Client: The target is a peptidase S24/S26A/S26B/S26C domain-containing protein from Hyphomicrobiales, with this sequence: MKDFFAPSIPADVLQSPELRVVPVIGDSMHPTFRGDHDYALIRPVSGYVGEGIYVLECGFGIELFRVESTLGGSRQLRLSRDNPAYLDQFRSIEQFESHVLGIVVADIKVRNCQLLAAA

The starting binder is: HLSPEEIDRAVVERIQADLDEAAGLGKLHARVTLATAMMNLVRNHAAGRVSDENFDEYMQKILAAKEKVRQQ

Backbone model:
Amino acid sequence: MKDFFAPSIPADVLQSPELRVVPVIGDSMHPTFRGDHDYALIRPVSGYVGEGIYVLECGFGIELFRVESTLGGSRQLRLSRDNPAYLDQFRSIEQFESHVLGIVVADIKVRNCQLLAAA
Amino acid sequence: HLSPEEIDRAVVERIQADLDEAAGLGKLHARVTLATAMMNLVRNHAAGRVSDENFDEYMQKILAAKEKVRQQ
């Protein structure tokens, strides 16, 4: 059985209680996510765990940012939006960690809103 | 066809369910649930679906829960 399995992740992993689904609000991550339509599957984290798209608590809401380390010895992270209308932000690792909620592990592109909402 | 009062009740019932769920979660998962609940409350109030009285009540509940989680 050792080399038997395909490299794919079993589907029931997507339903793990260790993961959370959050809505994408606004157009800041367009076109990667459609605001007020798509969702993100996230793994909750307490800090920076590598380059990726993260969910941060901002004011009374949540926001998604693409986050990467900067060059050199700086302890700064670059927070960007996939929509080019939004400017990059730079935050210290400590500031980022006080706001971070999770890292996106998958995009959820909604195809049929009515069937998704049906009871 | 829900009345304004029934819509208000449905929103805050969902918020209460989130509060109840968060109480049984670990810190990281509770933070996500409470942040989402706060966002839902604020957006629904801004859209006129939640009364000012219910907004104030449930905002206080969410803030208290968030503080409890922060101190874990």

Consultant: The structures and binding effects discussed here all come from prediction, not measurement.

Client: In the first trial, is binding impaired by the binder mutations Glu21Gln/Arg31His/Arg43Ala?

Consultant: Yes, severely, the prediction says. Originally, Glu21 grazes target Arg20, Arg31 hydrogen-bonds to the target's Val100 backbone, and Arg43 forms a salt bridge with target Asp36. With all three charges replaced, no reliable bound structure emerges, so blame can't be assigned. The starting design remains the reference.

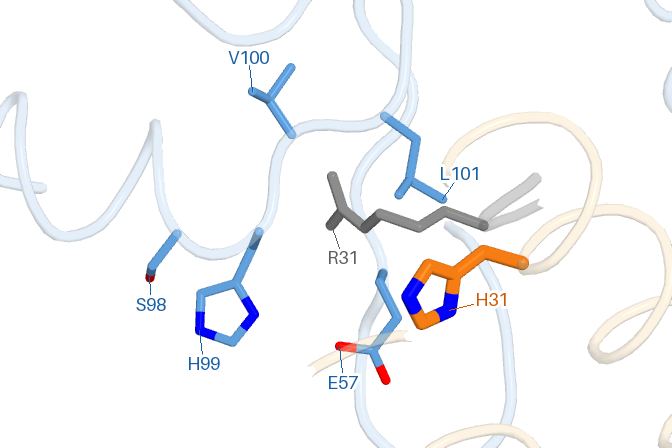
Arg31His near target Val100 and Leu101, with the old side chain gray, the new one orange and target residues blue. Only one of the repeated predictions is pictured each time, with dashes for its possible hydrogen bonds; the discussion ignores those that don't recur across predictions.

Client: Before I order Ala35Asn, does it hurt binding?

Consultant: No, it's predicted to be essentially neutral. Asn35 lies against target Glu57 and Leu101, as alanine does. A new salt bridge between binder Arg31 and target Glu57 brings no net gain, and the reference stands.

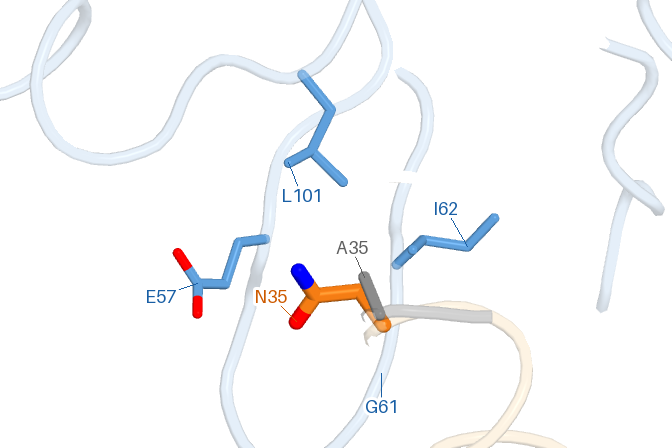
Ala35Asn with target Glu57 and Leu101.

Client: Is the Met39Gln variant a weaker or stronger partner?

Consultant: Stronger, as modelled. Methionine touches target Pro23, Ile25, Gly61 and Ile62. Glutamine keeps the Gly61 contact and hydrogen-bonds to the target's Ile62 backbone. Satisfying a backbone polar group apparently outweighs the lost hydrophobic contact. This becomes the reference.

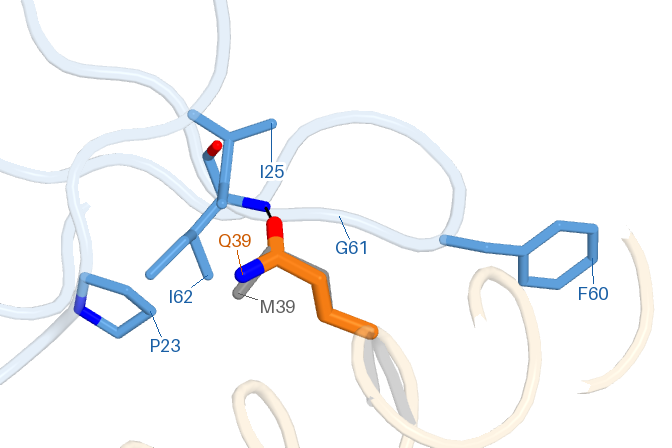
Met39Gln among target Pro23, Ile25, Gly61 and Ile62.

Client: Does Arg31Phe/Val42Leu/Arg43Phe favour binding or disfavour it?

Consultant: It strongly disfavours predicted binding, and the binder shifts position. Phe31 rests on target Glu57 and Leu101 without arginine's hydrogen bond. Leu42 loses valine's contact with target Phe60, and Phe43 gives up target Ile25 and the Asp36 salt bridge. Any of these could contribute.

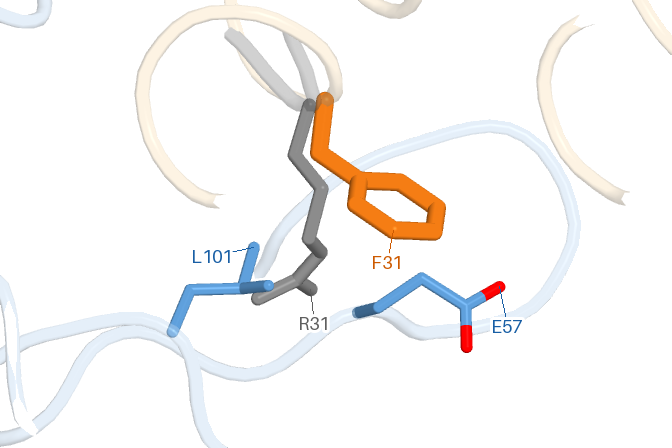
Arg31Phe near target Glu57 and Leu101, with the old binder overlaid on the new pose.

Client: Does His29Tyr enhance binding?

Consultant: No, it sharply reduces computed binding. Both rings touch target Glu18, Arg20 and Pro44, but the hydrogen bond from this residue's backbone to Arg20 disappears. The larger ring may fit poorly, though the contacts hardly explain so big a drop.

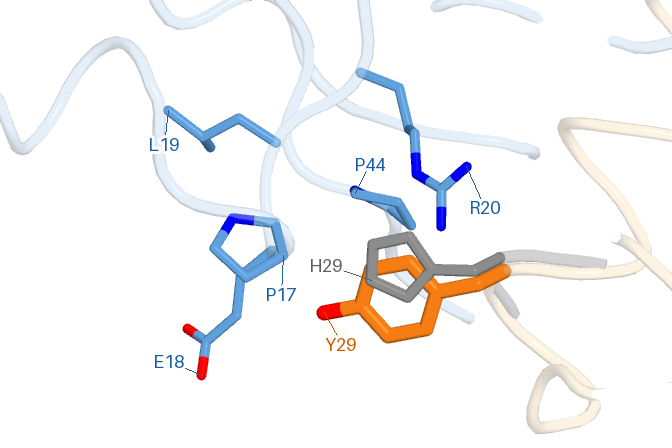
His29Tyr beside target Glu18, Arg20 and Pro44.

Client: Is binding impaired by Gln39Leu?

Consultant: Yes, the model has it impaired. Leucine touches target Pro23, Ile25 and Ile62, much like the original methionine, but its side chain cannot hydrogen-bond to the Ile62 backbone. Both hydrophobic residues trail glutamine, suggesting that this bond matters.

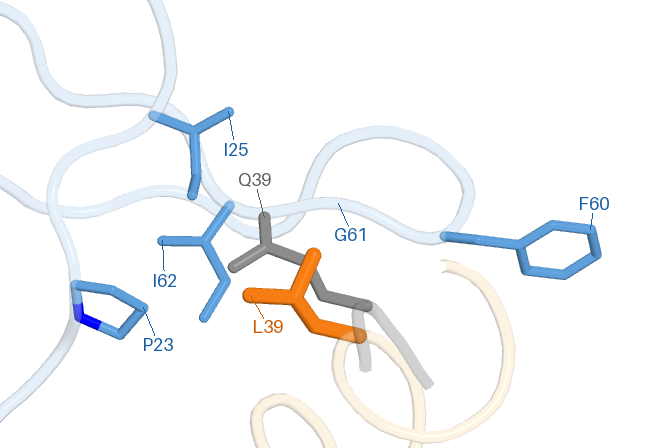
Gln39Leu with target Pro23, Ile25 and Ile62.

Client: Before Met38Asp goes on the order sheet, does it hurt?

Consultant: Yes, predicted binding suffers badly. Methionine lies against target Phe60, whereas aspartate abandons that ring and brings a negative charge near target Glu57. Binder Gln39 also loses its hydrogen bond. Repulsion and lost hydrophobic contact probably both contribute.

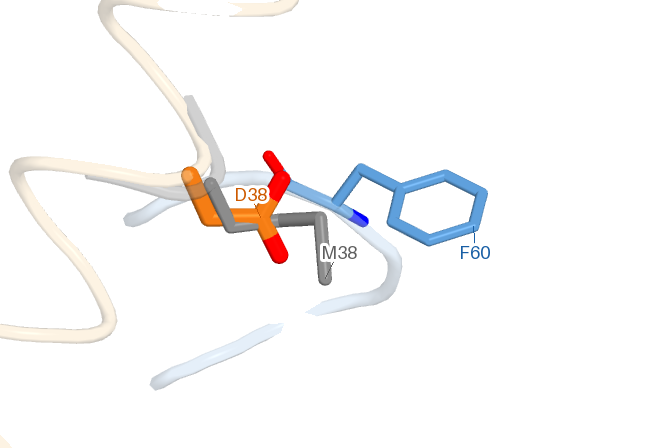
Met38Asp beside target Phe60.

Client: Is Arg31His/Ala35Ser/Met38Tyr a weaker or stronger partner?

Consultant: Much weaker, by prediction. His31 lacks arginine's bond to the target's Val100 backbone, Ser35 touches target Gly61 instead of Glu57, and Tyr38 stays on target Phe60. The binder moves, breaking its Glu21 salt bridge to target Arg20. No single mutation can be held responsible.

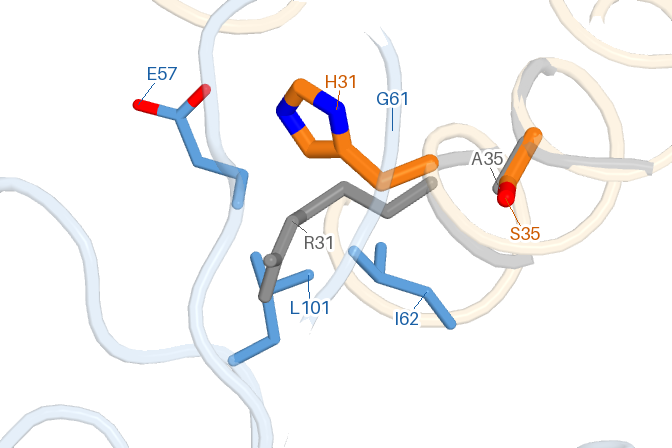
Arg31His and Ala35Ser near target Glu57, Gly61 and Leu101, with the old binder overlaid on the new pose.

Client: Does Phe55Tyr favour binding or disfavour it?

Consultant: Neither, in the model. This position in the binder's third helix makes no lasting target contact with either ring, so the added hydroxyl gains nothing. The reference still carries only Met39Gln.

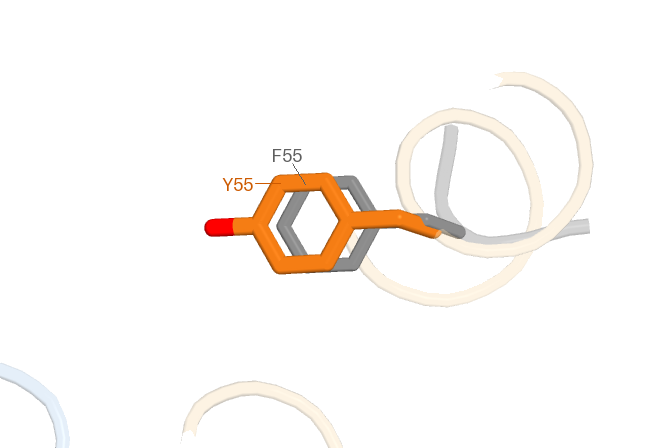
Phe55Tyr, with no target residue close enough to draw.

Client: Does Val11Ile enhance binding?

Consultant: No, predicted binding is about the same. Neither residue engages the target from this spot in the first helix, so the extra carbon adds nothing to the interface.

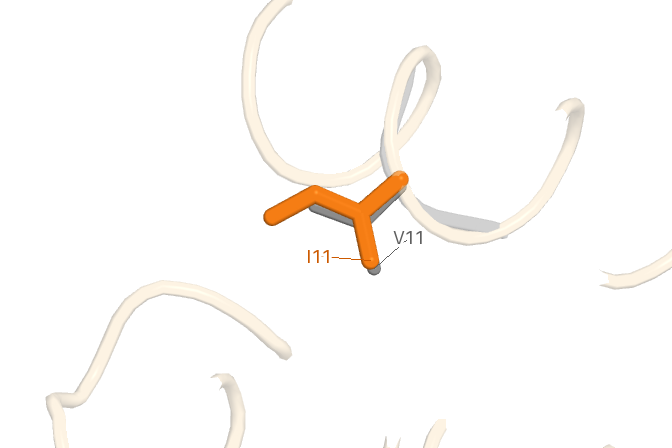
Val11Ile, with no target residue within drawing range.

Client: Is binding impaired by Glu21Leu/Val32Asn/Met38Gln?

Consultant: Yes, heavily, and the prediction finds no trustworthy bound arrangement. In the reference, Glu21 pairs with target Arg20, Val32 nestles against target Arg20, Ile42 and Pro44, and Met38 covers target Phe60. Removing a charge while making two hydrophobic contacts polar is plausibly too much, but the effects can't be separated.

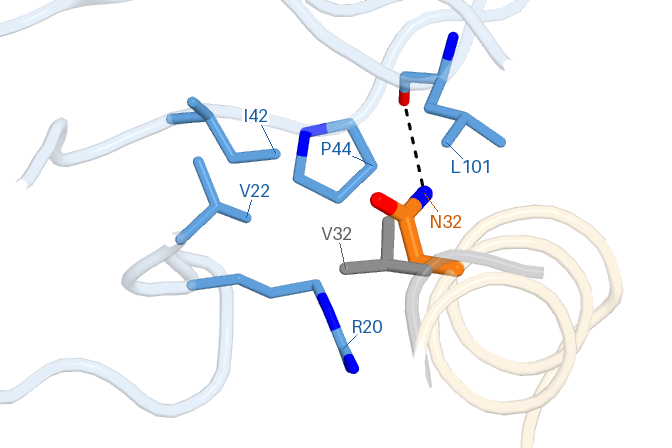
Val32Asn among target Arg20, Ile42 and Pro44.

Client: Before I order Arg31Lys, will it hurt binding?

Consultant: No, it's computed to be roughly neutral. Arginine bonds to the target's Val100 backbone and leans on its Leu101, while lysine only brushes them. That hydrogen bond therefore seems dispensable, at least when the positive charge stays. The reference keeps arginine.

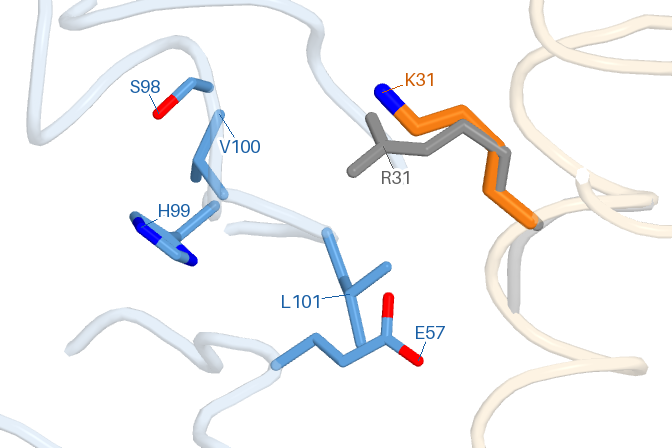
Arg31Lys near target Val100 and Leu101.

Client: Is the Glu21Met variant a weaker or stronger partner?

Consultant: Weaker, the prediction suggests. Glutamate, in the first helix, forms a salt bridge with target Arg20, and uncharged methionine finds no stable contact to replace it. As the only mutation here, it supports keeping that charge pair.

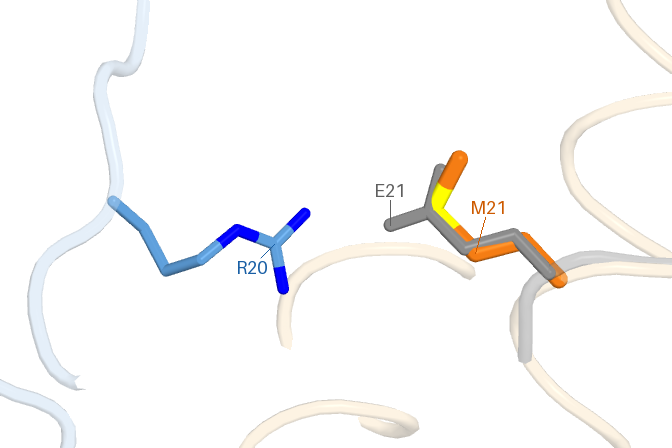
Glu21Met beside target Arg20.

Client: Does Thr33Val/Thr36Val/Phe55Tyr favour binding or disfavour it?

Consultant: It favours modelled binding, and becomes the reference. Val33 trades threonine's hydrogen bond to target Arg20 for nonpolar contact with that residue. Val36 settles onto target Val22 and Pro23, where threonine only skims Val22. Binder Arg31 also gains a salt bridge to target Glu57.

Client: Which mutation is responsible?

Consultant: None is isolated here. Tyr55 stays clear of the target and is neutral alone, which points to one or both valines. Replacing a hydroxyl with a methyl preserves threonine's shape and probably suits this nonpolar patch better.

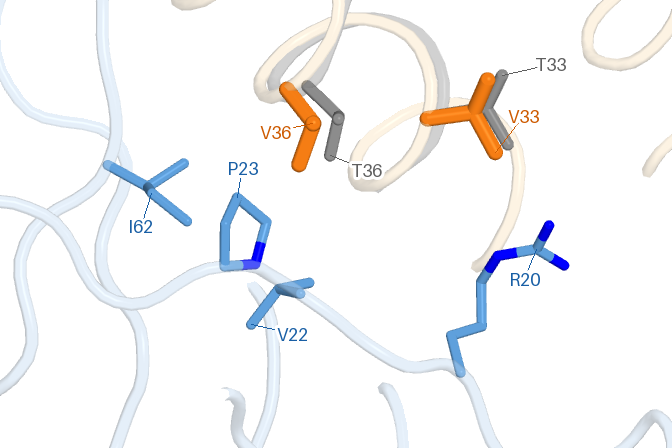
Thr33Val and Thr36Val with target Arg20, Val22 and Pro23.

Client: On this reference, does Gln39Leu enhance binding?

Consultant: No, it greatly reduces predicted binding. Here Gln39 bonds to the target's Ile62 backbone, and its own backbone bonds to that of target Phe60. Leucine loses both, and its contacts with target Ile25 and Ile62 apparently can't compensate.

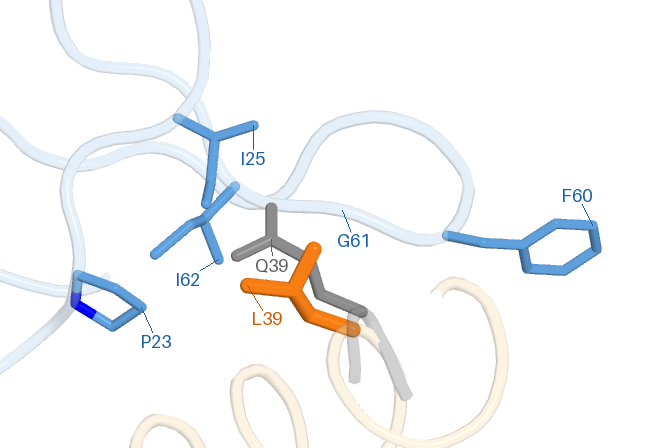
Gln39Leu near target Ile25, Phe60 and Ile62.

Client: Is binding impaired by Asp8Ala?

Consultant: No, it's predicted to be preserved. Neither residue holds a target contact from this first-helix position, so the charge seems unimportant for binding. The reference is unchanged.

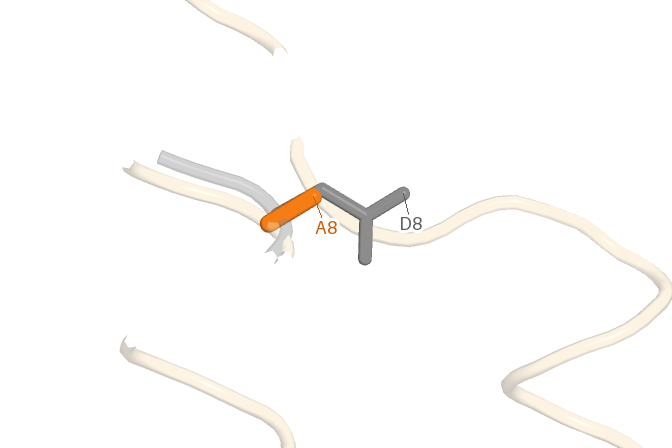
Asp8Ala, with no target residue near enough to show.

Client: Before I order the binder mutation Ile62Leu, does it hurt?

Consultant: No, it's essentially neutral in the model. The binder's Ile62 sits in its third helix without steady target contact, as does the similarly hydrophobic leucine. The mutation isn't carried forward.

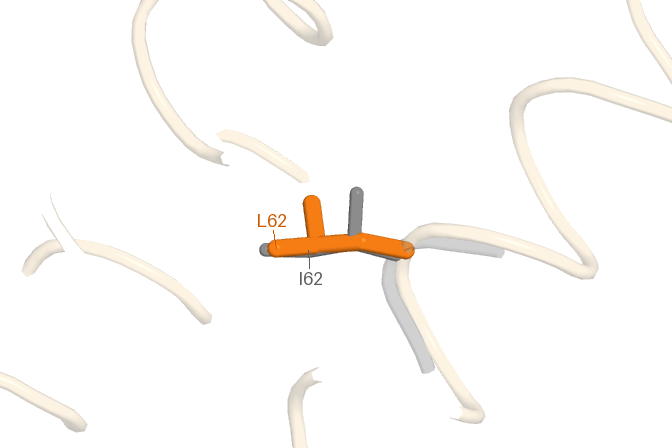
Binder Ile62Leu, with no target residue close enough to appear.

Client: Is Ala35Phe/Met38Arg/Arg43Leu a weaker or stronger partner?

Consultant: Far weaker, as computed. Phe35 adds target Leu101 to alanine's Glu57 contact, and Arg38 remains on target Phe60. Leu43 keeps target Ile25 but loses the Asp36 salt bridge. Binder Lys66 also parts from target Glu57, and Gln39 loses its backbone bond to target Phe60. Crowding and lost charge pairing are both plausible causes.

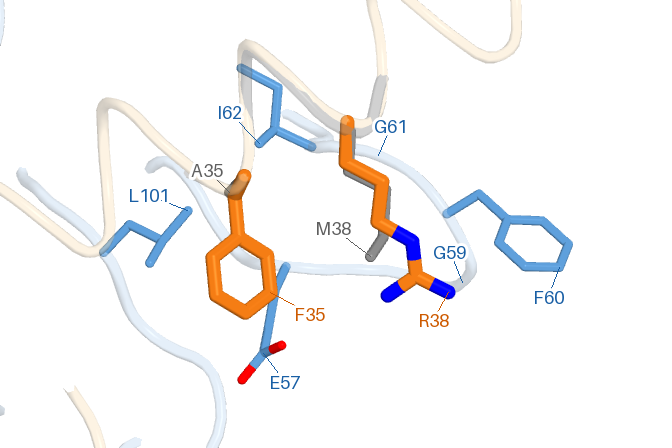
Ala35Phe and Met38Arg near target Glu57, Phe60 and Leu101.

Client: Which design is best overall?

Consultant: The one carrying Thr33Val/Thr36Val/Met39Gln/Phe55Tyr, which has a confidently modelled interface and is predicted to bind far better than the start: HLSPEEIDRAVVERIQADLDEAAGLGKLHARVVLAVAMQNLVRNHAAGRVSDENYDEYMQKILAAKEKVRQQ

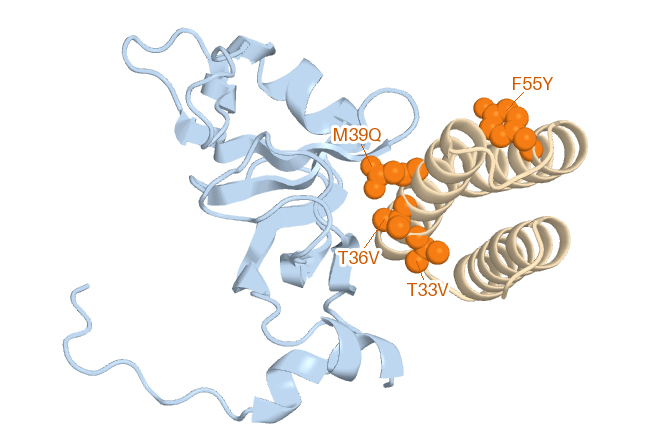
The final complex, with the target pale blue, the binder pale orange and side chains that differ from the start as orange spheres.

Client: So what does this target want from a binder?

Consultant: The predictions favour a binder whose second helix carries the interface, mixing compact hydrophobic side chains with well-placed polar ones. Binder Leu28 and Val32 cover the area around target Pro44, Val33 and Val36 meet target Arg20, Val22 and Pro23, and Met38 and Val42 lie against target Phe60. Position 39 prefers glutamine, which bonds to the target's backbone, and position 29 prefers histidine to tyrosine.

Charges complement the target, with binder Glu21 pairing with target Arg20, binder Arg43 with target Asp36, and binder Arg31 and Lys66 with target Glu57. Only the Glu21 pair is supported by a single mutation. Every variant lacking Arg43 fares badly, but each has other changes too. Lysine is tolerated at 31 and asparagine at 35, while the changes tried at 8, 11, 55 and 62 make little difference.

The predictions argue against leucine or methionine at 39, aspartate at 38, tyrosine at 29 and losing the acid at 21. They also discourage replacing several established contact residues at once.